The target is a protein of the CTAG/Pcc1 family from the fungal family Mycenaceae, or possibly one domain of that protein. The site is almost entirely helical, a hydrophobic surface bordered by polar and charged side chains. The binder is a nanobody of 115 residues.

Target sequence: MSSDPDWHTITIRIPFASAKHALIAMQAIQVDAELQPHAVKRTLSVEEDVLIATFDTLTVRLARLTVNSFLENVDLVVRTLQEFGPQADHRPS

Starting nanobody: QLQLVESGGGLVQAGGSMRLSCAASRNIANLVMGWHRQAPGKQRELVAKILPDLTKYADSVKGRFTISRDNTKNTVYLQMNSLKVEDTAVYYCAAEKISTRQEYWGQGTQVTVSS

Predicted structure:
């Protein structure tokens, strides 16, 4: 996808509270379909507690749009994870 | 499209137990799954929700209800113990796609707790 030297590459690193949270975020965001796969390639991975997103795009405009959409999704995931705060009591199972 | 089908509801005496099941038509591993309930004349309220290895419960059901999931069967369960008359409601299975907040709902199953 990014075999042409004119492609733009952006890498974003987002730390989470734990590796578990970073993995949940990756899985939740990964299910979204890419609308322009011939012009945008997104790769997601997790290293320890950090979600890593790499974007390869044909234009800077596409990079900005795709990164902004990703950051909006991350915000939604973070808010969702906050709703699952530490348990005051543990379930029996 | 995701379809959710609840089962396991019915009539139970106070102090009893009941297990609700929610079968999903496709993979639920990356969704927030949950149970909500609506008693007559009241607003729908969250009972419990689950994301892999994370759970949240309404205060009124903590210690009595347990939500669980089996991703290989695409099924979510609600184990309800020590049931009270105030637990009487229609119970709905719900799913939420985190990244878009898109929601999916089942048709509901009636739980009636008699004194």
């Amino acid at each position: 996808m990014s075999s042409d030297p004119d492609w733009h590459t952006i890498t974003i690193r987002i730390p989470f509270a734990s590796a578990k949270h970073a993995l949940i975020a990756m899985q939740a965001i990964q299910v979204d379909a890419e609308l322009q796969p011939h012009a945008v390639k997104r790769t997601l991975s997790v290293e320890e507690d950090v979600l890593i997103a790499t974007f390869d795009t044909l234009t800077v405009r596409l990079a900005r749009l795709t990164v902004n959409s990703f950051l909006e999704n991350v915000d939604l995931v973070v808010r969702t994870l906050q709703e699952f705060g530490p348990q005051a009591d543990h379930r029996p199972s | 499209q995701l379809q959710l089908v609840e089962s396991g509801g019915g009539l139970v005496q106070a102090g009893g137990s009941m297990r609700l099941s929610c079968a999903a038509s496709r993979n639920i591993a990356n969704l927030v799954m949950g149970w909500h309930r609506q008693a007559p004349g009241k607003q729908r309220e969250l009972v419990a929700k689950i994301l892999p290895d994370l759970t949240k419960y309404a205060d009124s059901v903590k210690g009595r209800f347990t939500i669980s999931r089996d991703n290989t069967k695409n099924t979510v369960y609600l184990q309800m113990n020590s049931l009270k008359v105030e637990d009487t409601a229609v119970y709905y299975c719900a799913a939420e796609k985190i990244s878009t907040r898109q929601e999916y709902w089942g048709q509901g199953t009636q739980v009636t707790v008699s004194s």

All structures and effects on binding described here are computational predictions, not measurements. Numbering is sequential along each chain and follows no antibody scheme.

In the starting model, CDR2 lies against target Ile24 and Phe84, CDR1 reaches target Val31, and CDR3 spans target Asp32 and the helix from Asn73 to Thr80. Each design is made from and compared with the reference, the best design so far, which is initially the starting nanobody.

## Design 1: Leu54Val

Leu54Val shortens a CDR2 side chain that rests on target Ile24 and Phe84. Relative to the reference, the variant is predicted to bind worse. No reliable pose emerges, but valine may be too short to bridge the two hydrophobic residues.

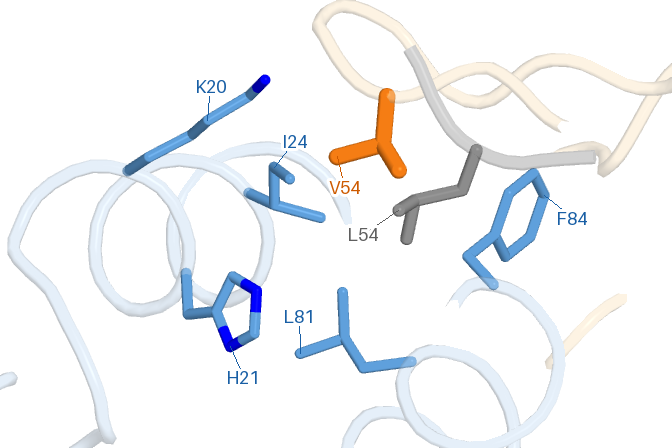
Leu54Val near target Ile24 and Phe84, with the old side chain gray, the new one orange and target residues blue. These views use one predicted model apiece and draw its polar contacts as dashes; the text goes by what most predictions agree on, which may be fewer bonds.

## Design 2: Lys56Gly and Ile98Leu

Lys56Gly removes a CDR2 side chain lying against target Phe84, while Ile98Leu rebranches a CDR3 residue touching target Ala28, Val77 and Thr80. When both are introduced, predicted binding is greatly weakened. The complex cannot be placed with confidence. Lost packing, a looser backbone or altered shape could each contribute.

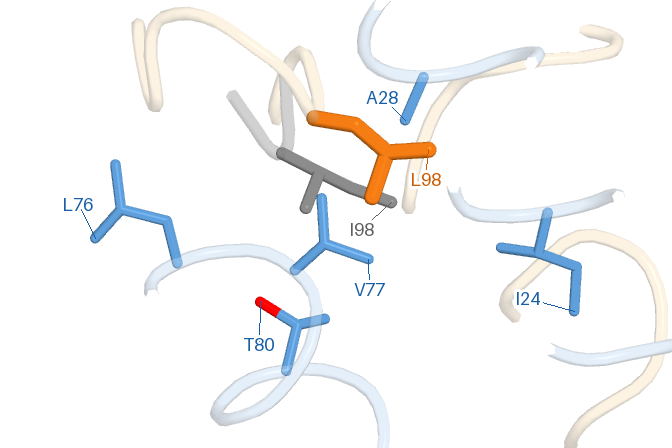
Ile98Leu, overlaid on the reference pose, near target Ala28, Val77 and Thr80.

## Design 3: Leu51Asp

Leu51Asp puts a carboxylate where CDR2 meets target Ile24 and Phe84. For predicted binding, it is very harmful. The pose is uncertain, though a likely cost is stripping water from a charge that finds no partner on this nonpolar patch.

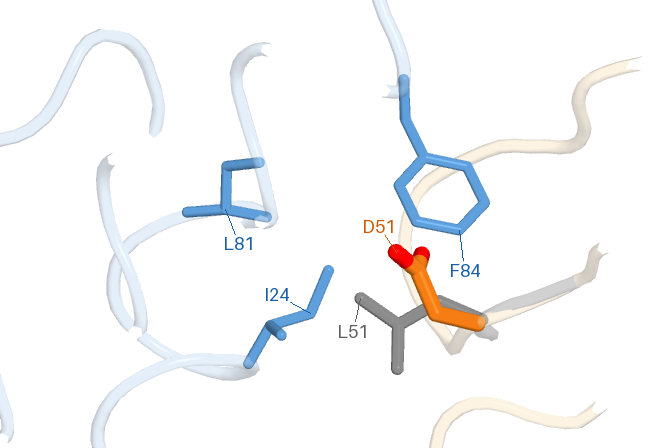
Leu51Asp, overlaid on the reference pose, near target Ile24, Leu81 and Phe84.

## Design 4: Val32Leu and Thr100His

Val32Leu enlarges a CDR1 residue touching target Phe84, and Thr100His replaces a CDR3 residue that grazes target Asp32 and Leu76. In this variant, modelled recognition is better, and it becomes the reference.

Leu32 keeps the Phe84 contact, while His100 lies against target Asp32 and hydrogen bonds to it. Target Lys20 also gains a backbone hydrogen bond with binder Asp53 and packing from Leu54. The added polar contacts may explain the gain, but neither mutation is tested alone here.

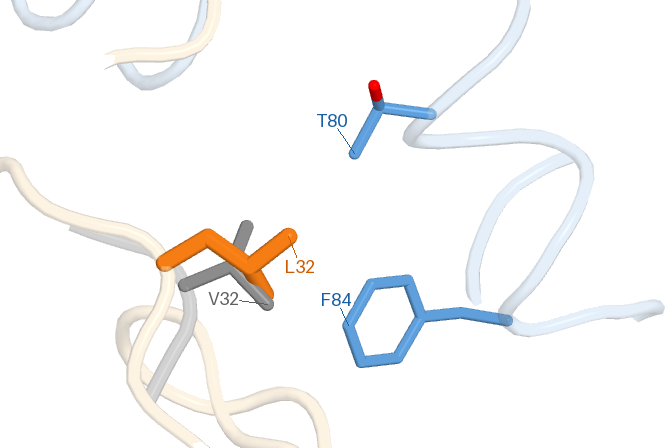
Val32Leu beside target Thr80 and Phe84.

## Design 5: Leu51Ile, Thr55Pro and Lys97Arg

Leu51Ile alters a contact with target Phe84, while Thr55Pro and Lys97Arg replace residues that now only brush target Phe84 and Val31, respectively. Relative to the reference, this design is expected to bind far worse. It has no dependable pose. Proline may distort CDR2, or β-branching may fit poorly at position 51, but the three effects cannot be separated.

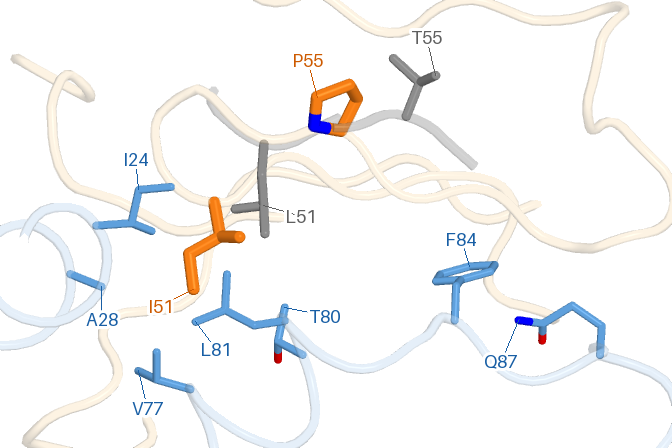
Leu51Ile and Thr55Pro near target Ile24, Phe84 and Gln87.

## Design 6: Arg101Glu

Arg101Glu reverses the charge of a CDR3 residue resting on target Leu76. When it is introduced, computed binding is weakened. Glutamate scarcely reaches Leu76, suggesting that the long arginine side chain is useful for packing.

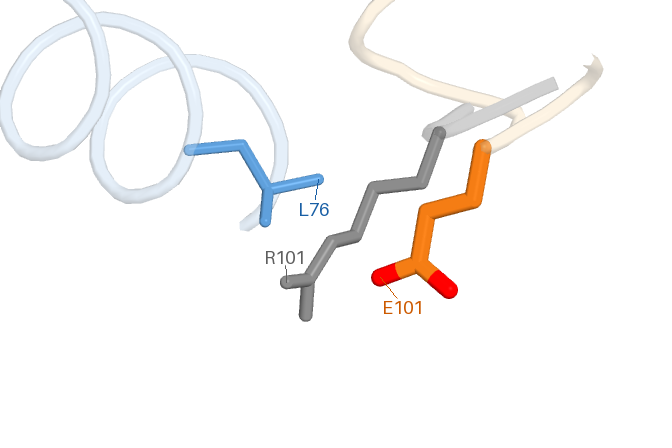
Arg101Glu beside target Leu76.

## Design 7: Pro52Ala

Pro52Ala removes a CDR2 ring that makes only glancing contact with target Ile24. For predicted binding, the mutation is beneficial, and it is carried forward. Ala52 and Leu51 both now pack against Ile24, and binder Asp53 exchanges its backbone hydrogen bond and packing with target Lys20 for a salt bridge. Releasing the proline constraint plausibly lets the loop settle onto the helix.

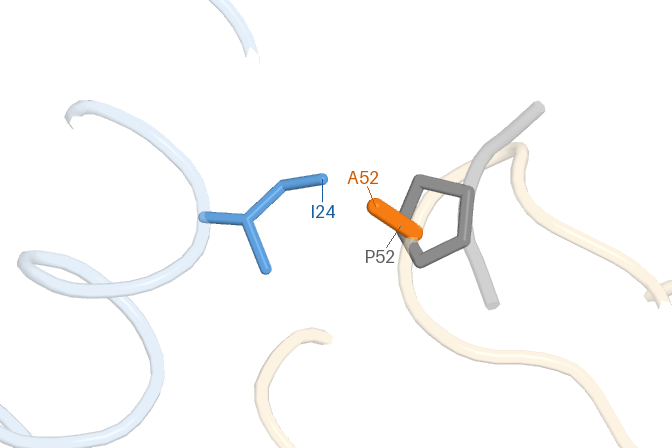
Pro52Ala beside target Ile24.

## Design 8: Leu32Val

Leu32Val shortens the CDR1 contact with target Phe84. In this variant, predicted recognition is intact, and the reference stays as it is. Valine only skims target Thr80 and Phe84, so close packing here appears dispensable. This hints that His100 matters more than Leu32 in design 4.

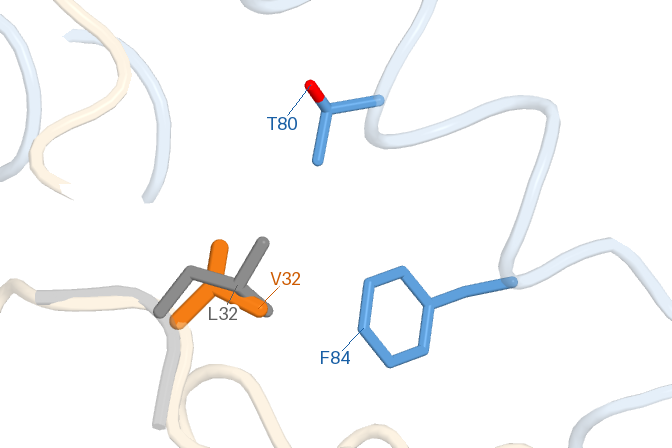
Leu32Val beside target Thr80 and Phe84.

## Design 9: Asn30Leu and Leu31Ile

In CDR1, Asn30Leu replaces a residue that touches target Gln27 and Val31 and hydrogen bonds to the Gln27 backbone. Leu31Ile alters a marginal contact with target Val31. Relative to the reference, the double mutant is predicted to bind worse.

Leu30 retains the packing without the hydrogen bond, Ile31 has no stable contact, and binder Lys97 loses its packing against target Val31. Any of these losses might contribute.

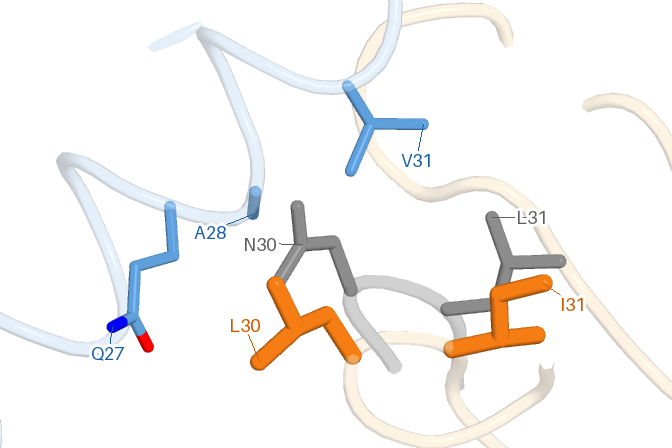
Asn30Leu and Leu31Ile near target Gln27, Ala28 and Val31.

## Design 10: Ile98Tyr and His100Leu

Ile98Tyr enlarges a residue seated on target Leu76, Val77 and Thr80, and His100Leu replaces a hydrogen-bond partner of target Asp32. When both are introduced, binding is expected to weaken. Tyr98 contacts target Ala28, Val77 and Thr80, while Leu100 hardly meets Asp32. The lost hydrogen bond and the shifted packing are both plausible causes.

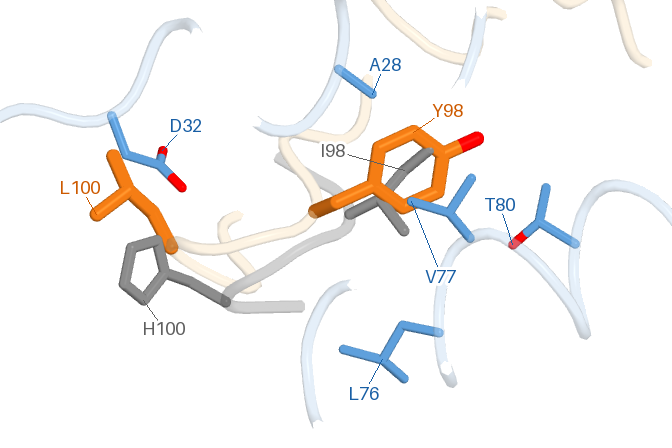
Ile98Tyr and His100Leu near target Ala28, Asp32, Val77 and Thr80.

## Design 11: Leu51Tyr

Leu51Tyr places an aromatic ring where leucine touches target Ile24 and Phe84. For modelled binding, it is severely harmful. Tyrosine keeps both contacts and adds target Leu81, but binder Asn30 and Lys97 lose their packing against target Gln27 and Val31, respectively. The larger ring may prop the other loops away from the surface.

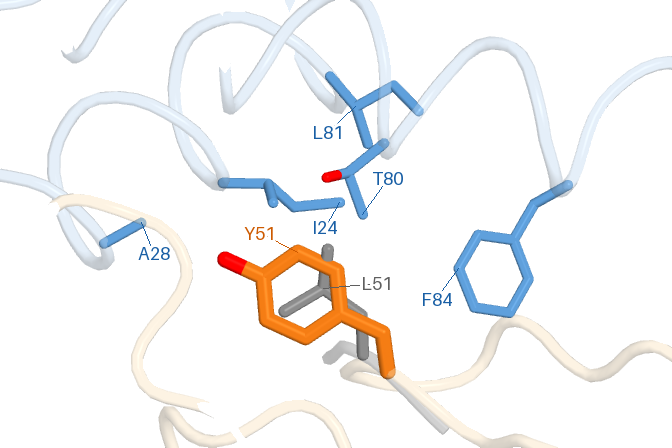
Leu51Tyr among target Ile24, Leu81 and Phe84.

## Design 12: Leu31Ile, Tyr57Glu and Ser99Phe

Leu31Ile changes a residue grazing target Val31, and Tyr57Glu one with no persistent contact. Ser99Phe replaces a serine that hydrogen bonds to target Asp32 and touches Asn73. In this variant, predicted recognition is poorer.

Ile31 packs against target Val31, Glu57 remains unengaged, and Phe99 spreads over target Ala28, Ile29, Asp32, Asn73, Leu76 and Val77. However, the serine hydrogen bond disappears, and binder Lys97 and Arg101 lose packing. Phenylalanine may crowd its neighbours, although the other mutations could also be responsible.

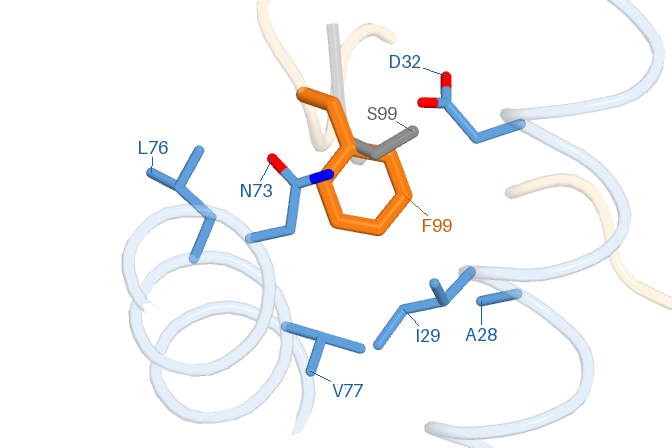
Ser99Phe among target Ile29, Asp32, Asn73 and Leu76.

## Design 13: Asn30Gln, Leu51Val and Thr55Met

Asn30Gln lengthens the amide bonded to the target Gln27 backbone, Leu51Val shortens the contact with target Ile24 and Phe84, and Thr55Met changes a residue brushing Phe84. Relative to the reference, the combination is expected to bind worse. Gln30 keeps its packing but loses the hydrogen bond, Val51 retains only Phe84, and Met55 stays peripheral. A need for leucine's shape at position 51 would fit this and the earlier substitutions, though it is not isolated here.

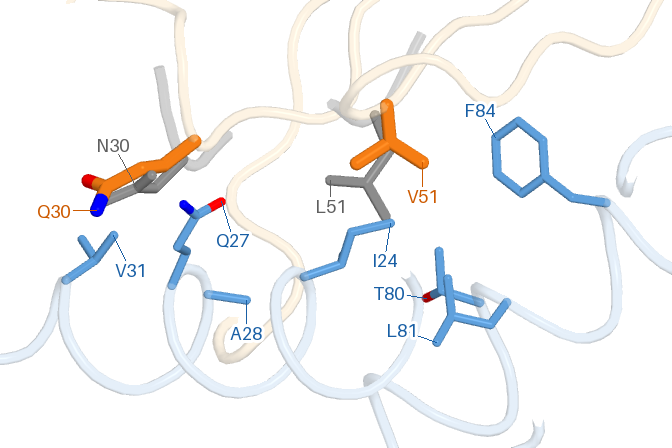
Asn30Gln and Leu51Val near target Ile24, Gln27, Val31 and Phe84.

## Design 14: Lys49Val

Lys49Val replaces a CDR2 lysine that forms a salt bridge with target Glu83 and leans on Phe84. When it is introduced, predicted binding is weakened. Valine still contacts Phe84, which points to the missing charge pair as the cost.

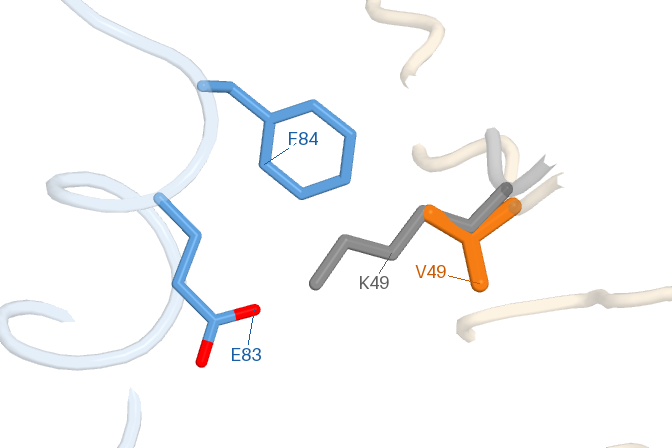
Lys49Val beside target Glu83 and Phe84.

## Design 15: Ala29Arg, Ser99Leu and His100Ser

Ala29Arg changes a CDR1 residue without stable contacts. Ser99Leu and His100Ser replace two hydrogen-bond partners of target Asp32, the first also touching Asn73. For computed binding, the combination is inconsequential, and it is not retained.

Leu99 packs against target Asn73 and Leu76, while Arg29 and Ser100 make no lasting contact. CDR2 gains packing with target Lys20 and His21, but binder Lys97, Ile98 and Arg101 each lose some. Gains and losses may cancel.

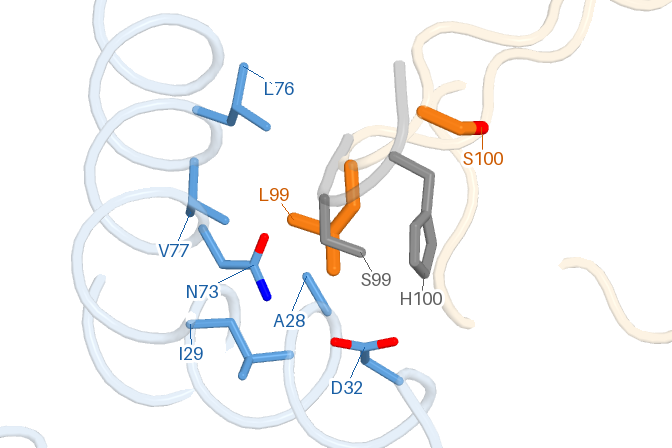
Ser99Leu and His100Ser near target Asp32, Asn73 and Leu76.

## Design 16: Tyr57His

Tyr57His exchanges a CDR2 ring that has no consistent target contact. In this variant, modelled recognition is essentially unchanged, and the reference stands. Histidine is likewise unengaged. Binder Lys56 loses its hydrogen bond to the target Glu83 backbone, apparently at little cost.

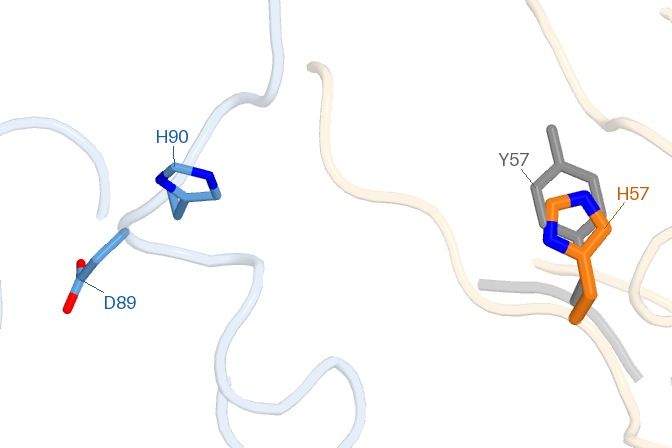
Tyr57His with target Asp89 and His90.

## Design 17: Asn30Thr, Leu32Val and Ser99Leu

Asn30Thr alters the contact with target Gln27 and Val31, Leu32Val that with Phe84, and Ser99Leu that with Asp32 and Asn73. Relative to the reference, this design is predicted to bind better, and all three mutations are carried forward.

Thr30 keeps its packing, Val32 only grazes the target, and Leu99 lies against target Ile29, Asp32 and Asn73. Binder Asp53 gains packing with target Lys20, while Lys97 loses it with target Val31. Positions 30 and 99 both give up hydrogen bonds, so neither bond seems essential. Moderate hydrophobic bulk at 99 may compensate, but no single mutation can be credited.

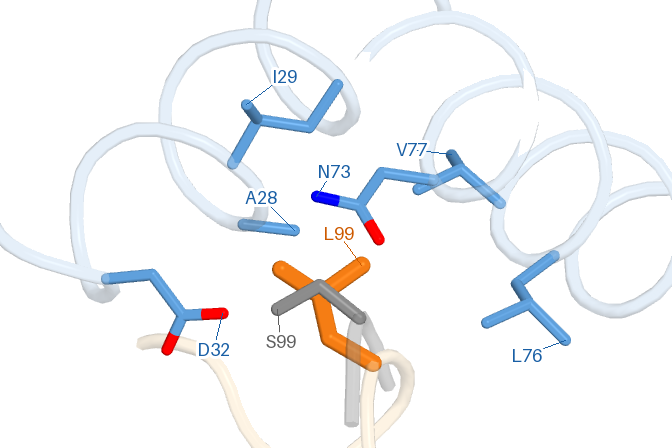
Ser99Leu among target Ile29, Asp32 and Asn73.

## Design 18: Leu54Asp

Leu54Asp puts a charge where leucine touches target Lys20, Ile24 and Phe84. When it is introduced, predicted binding is greatly weakened. Asp54 hydrogen bonds to target His21 and still touches Phe84, but no longer covers Lys20 or Ile24, and contacts shift in all three loops. As with valine, leucine's hydrophobic reach seems hard to replace.

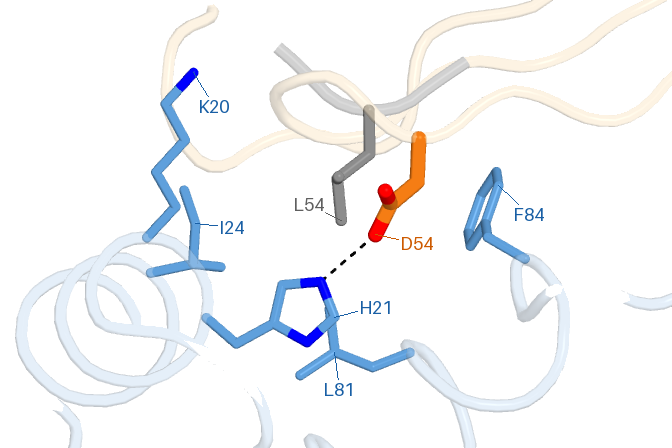
Leu54Asp near target His21, Ile24 and Phe84.

## What the predictions favor

Design 17 is the best overall and is predicted to bind far better than the start, with a confidently modelled interface. It differs from the start by Asn30Thr, Pro52Ala, Ser99Leu and Thr100His, position 32 having returned to valine.

Final nanobody: QLQLVESGGGLVQAGGSMRLSCAASRNIATLVMGWHRQAPGKQRELVAKILADLTKYADSVKGRFTISRDNTKNTVYLQMNSLKVEDTAVYYCAAEKILHRQEYWGQGTQVTVSS

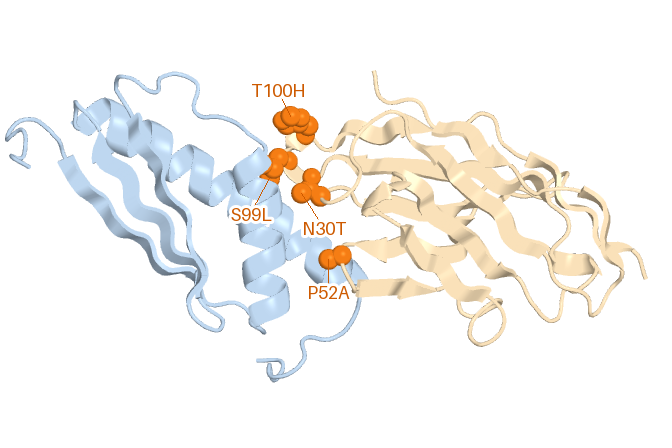
The final complex, with the target pale blue, the binder pale orange and side chains that differ from the start as orange spheres.

The predictions favor a binder that covers target Ile24 and Phe84 with leucines at positions 51 and 54, supported by alanine rather than proline at 52. At the rim, they favor Lys49 paired with target Glu83 and the long Arg101 side chain over target Leu76. Combined mutations suggest, less firmly, Ile98 against target Val77 and Thr80, leucine at 99, histidine at 100 to bond with target Asp32, and threonine at 30. Binder positions 32 and 57 tolerate the modest exchanges tried.

The changes to avoid are acidic or shorter side chains at 51 and 54, tyrosine at 51, loss of the charge at 49 and glutamate at 101. Bulky residues that add contacts while their neighbours lose them also appear unfavorable for predicted binding.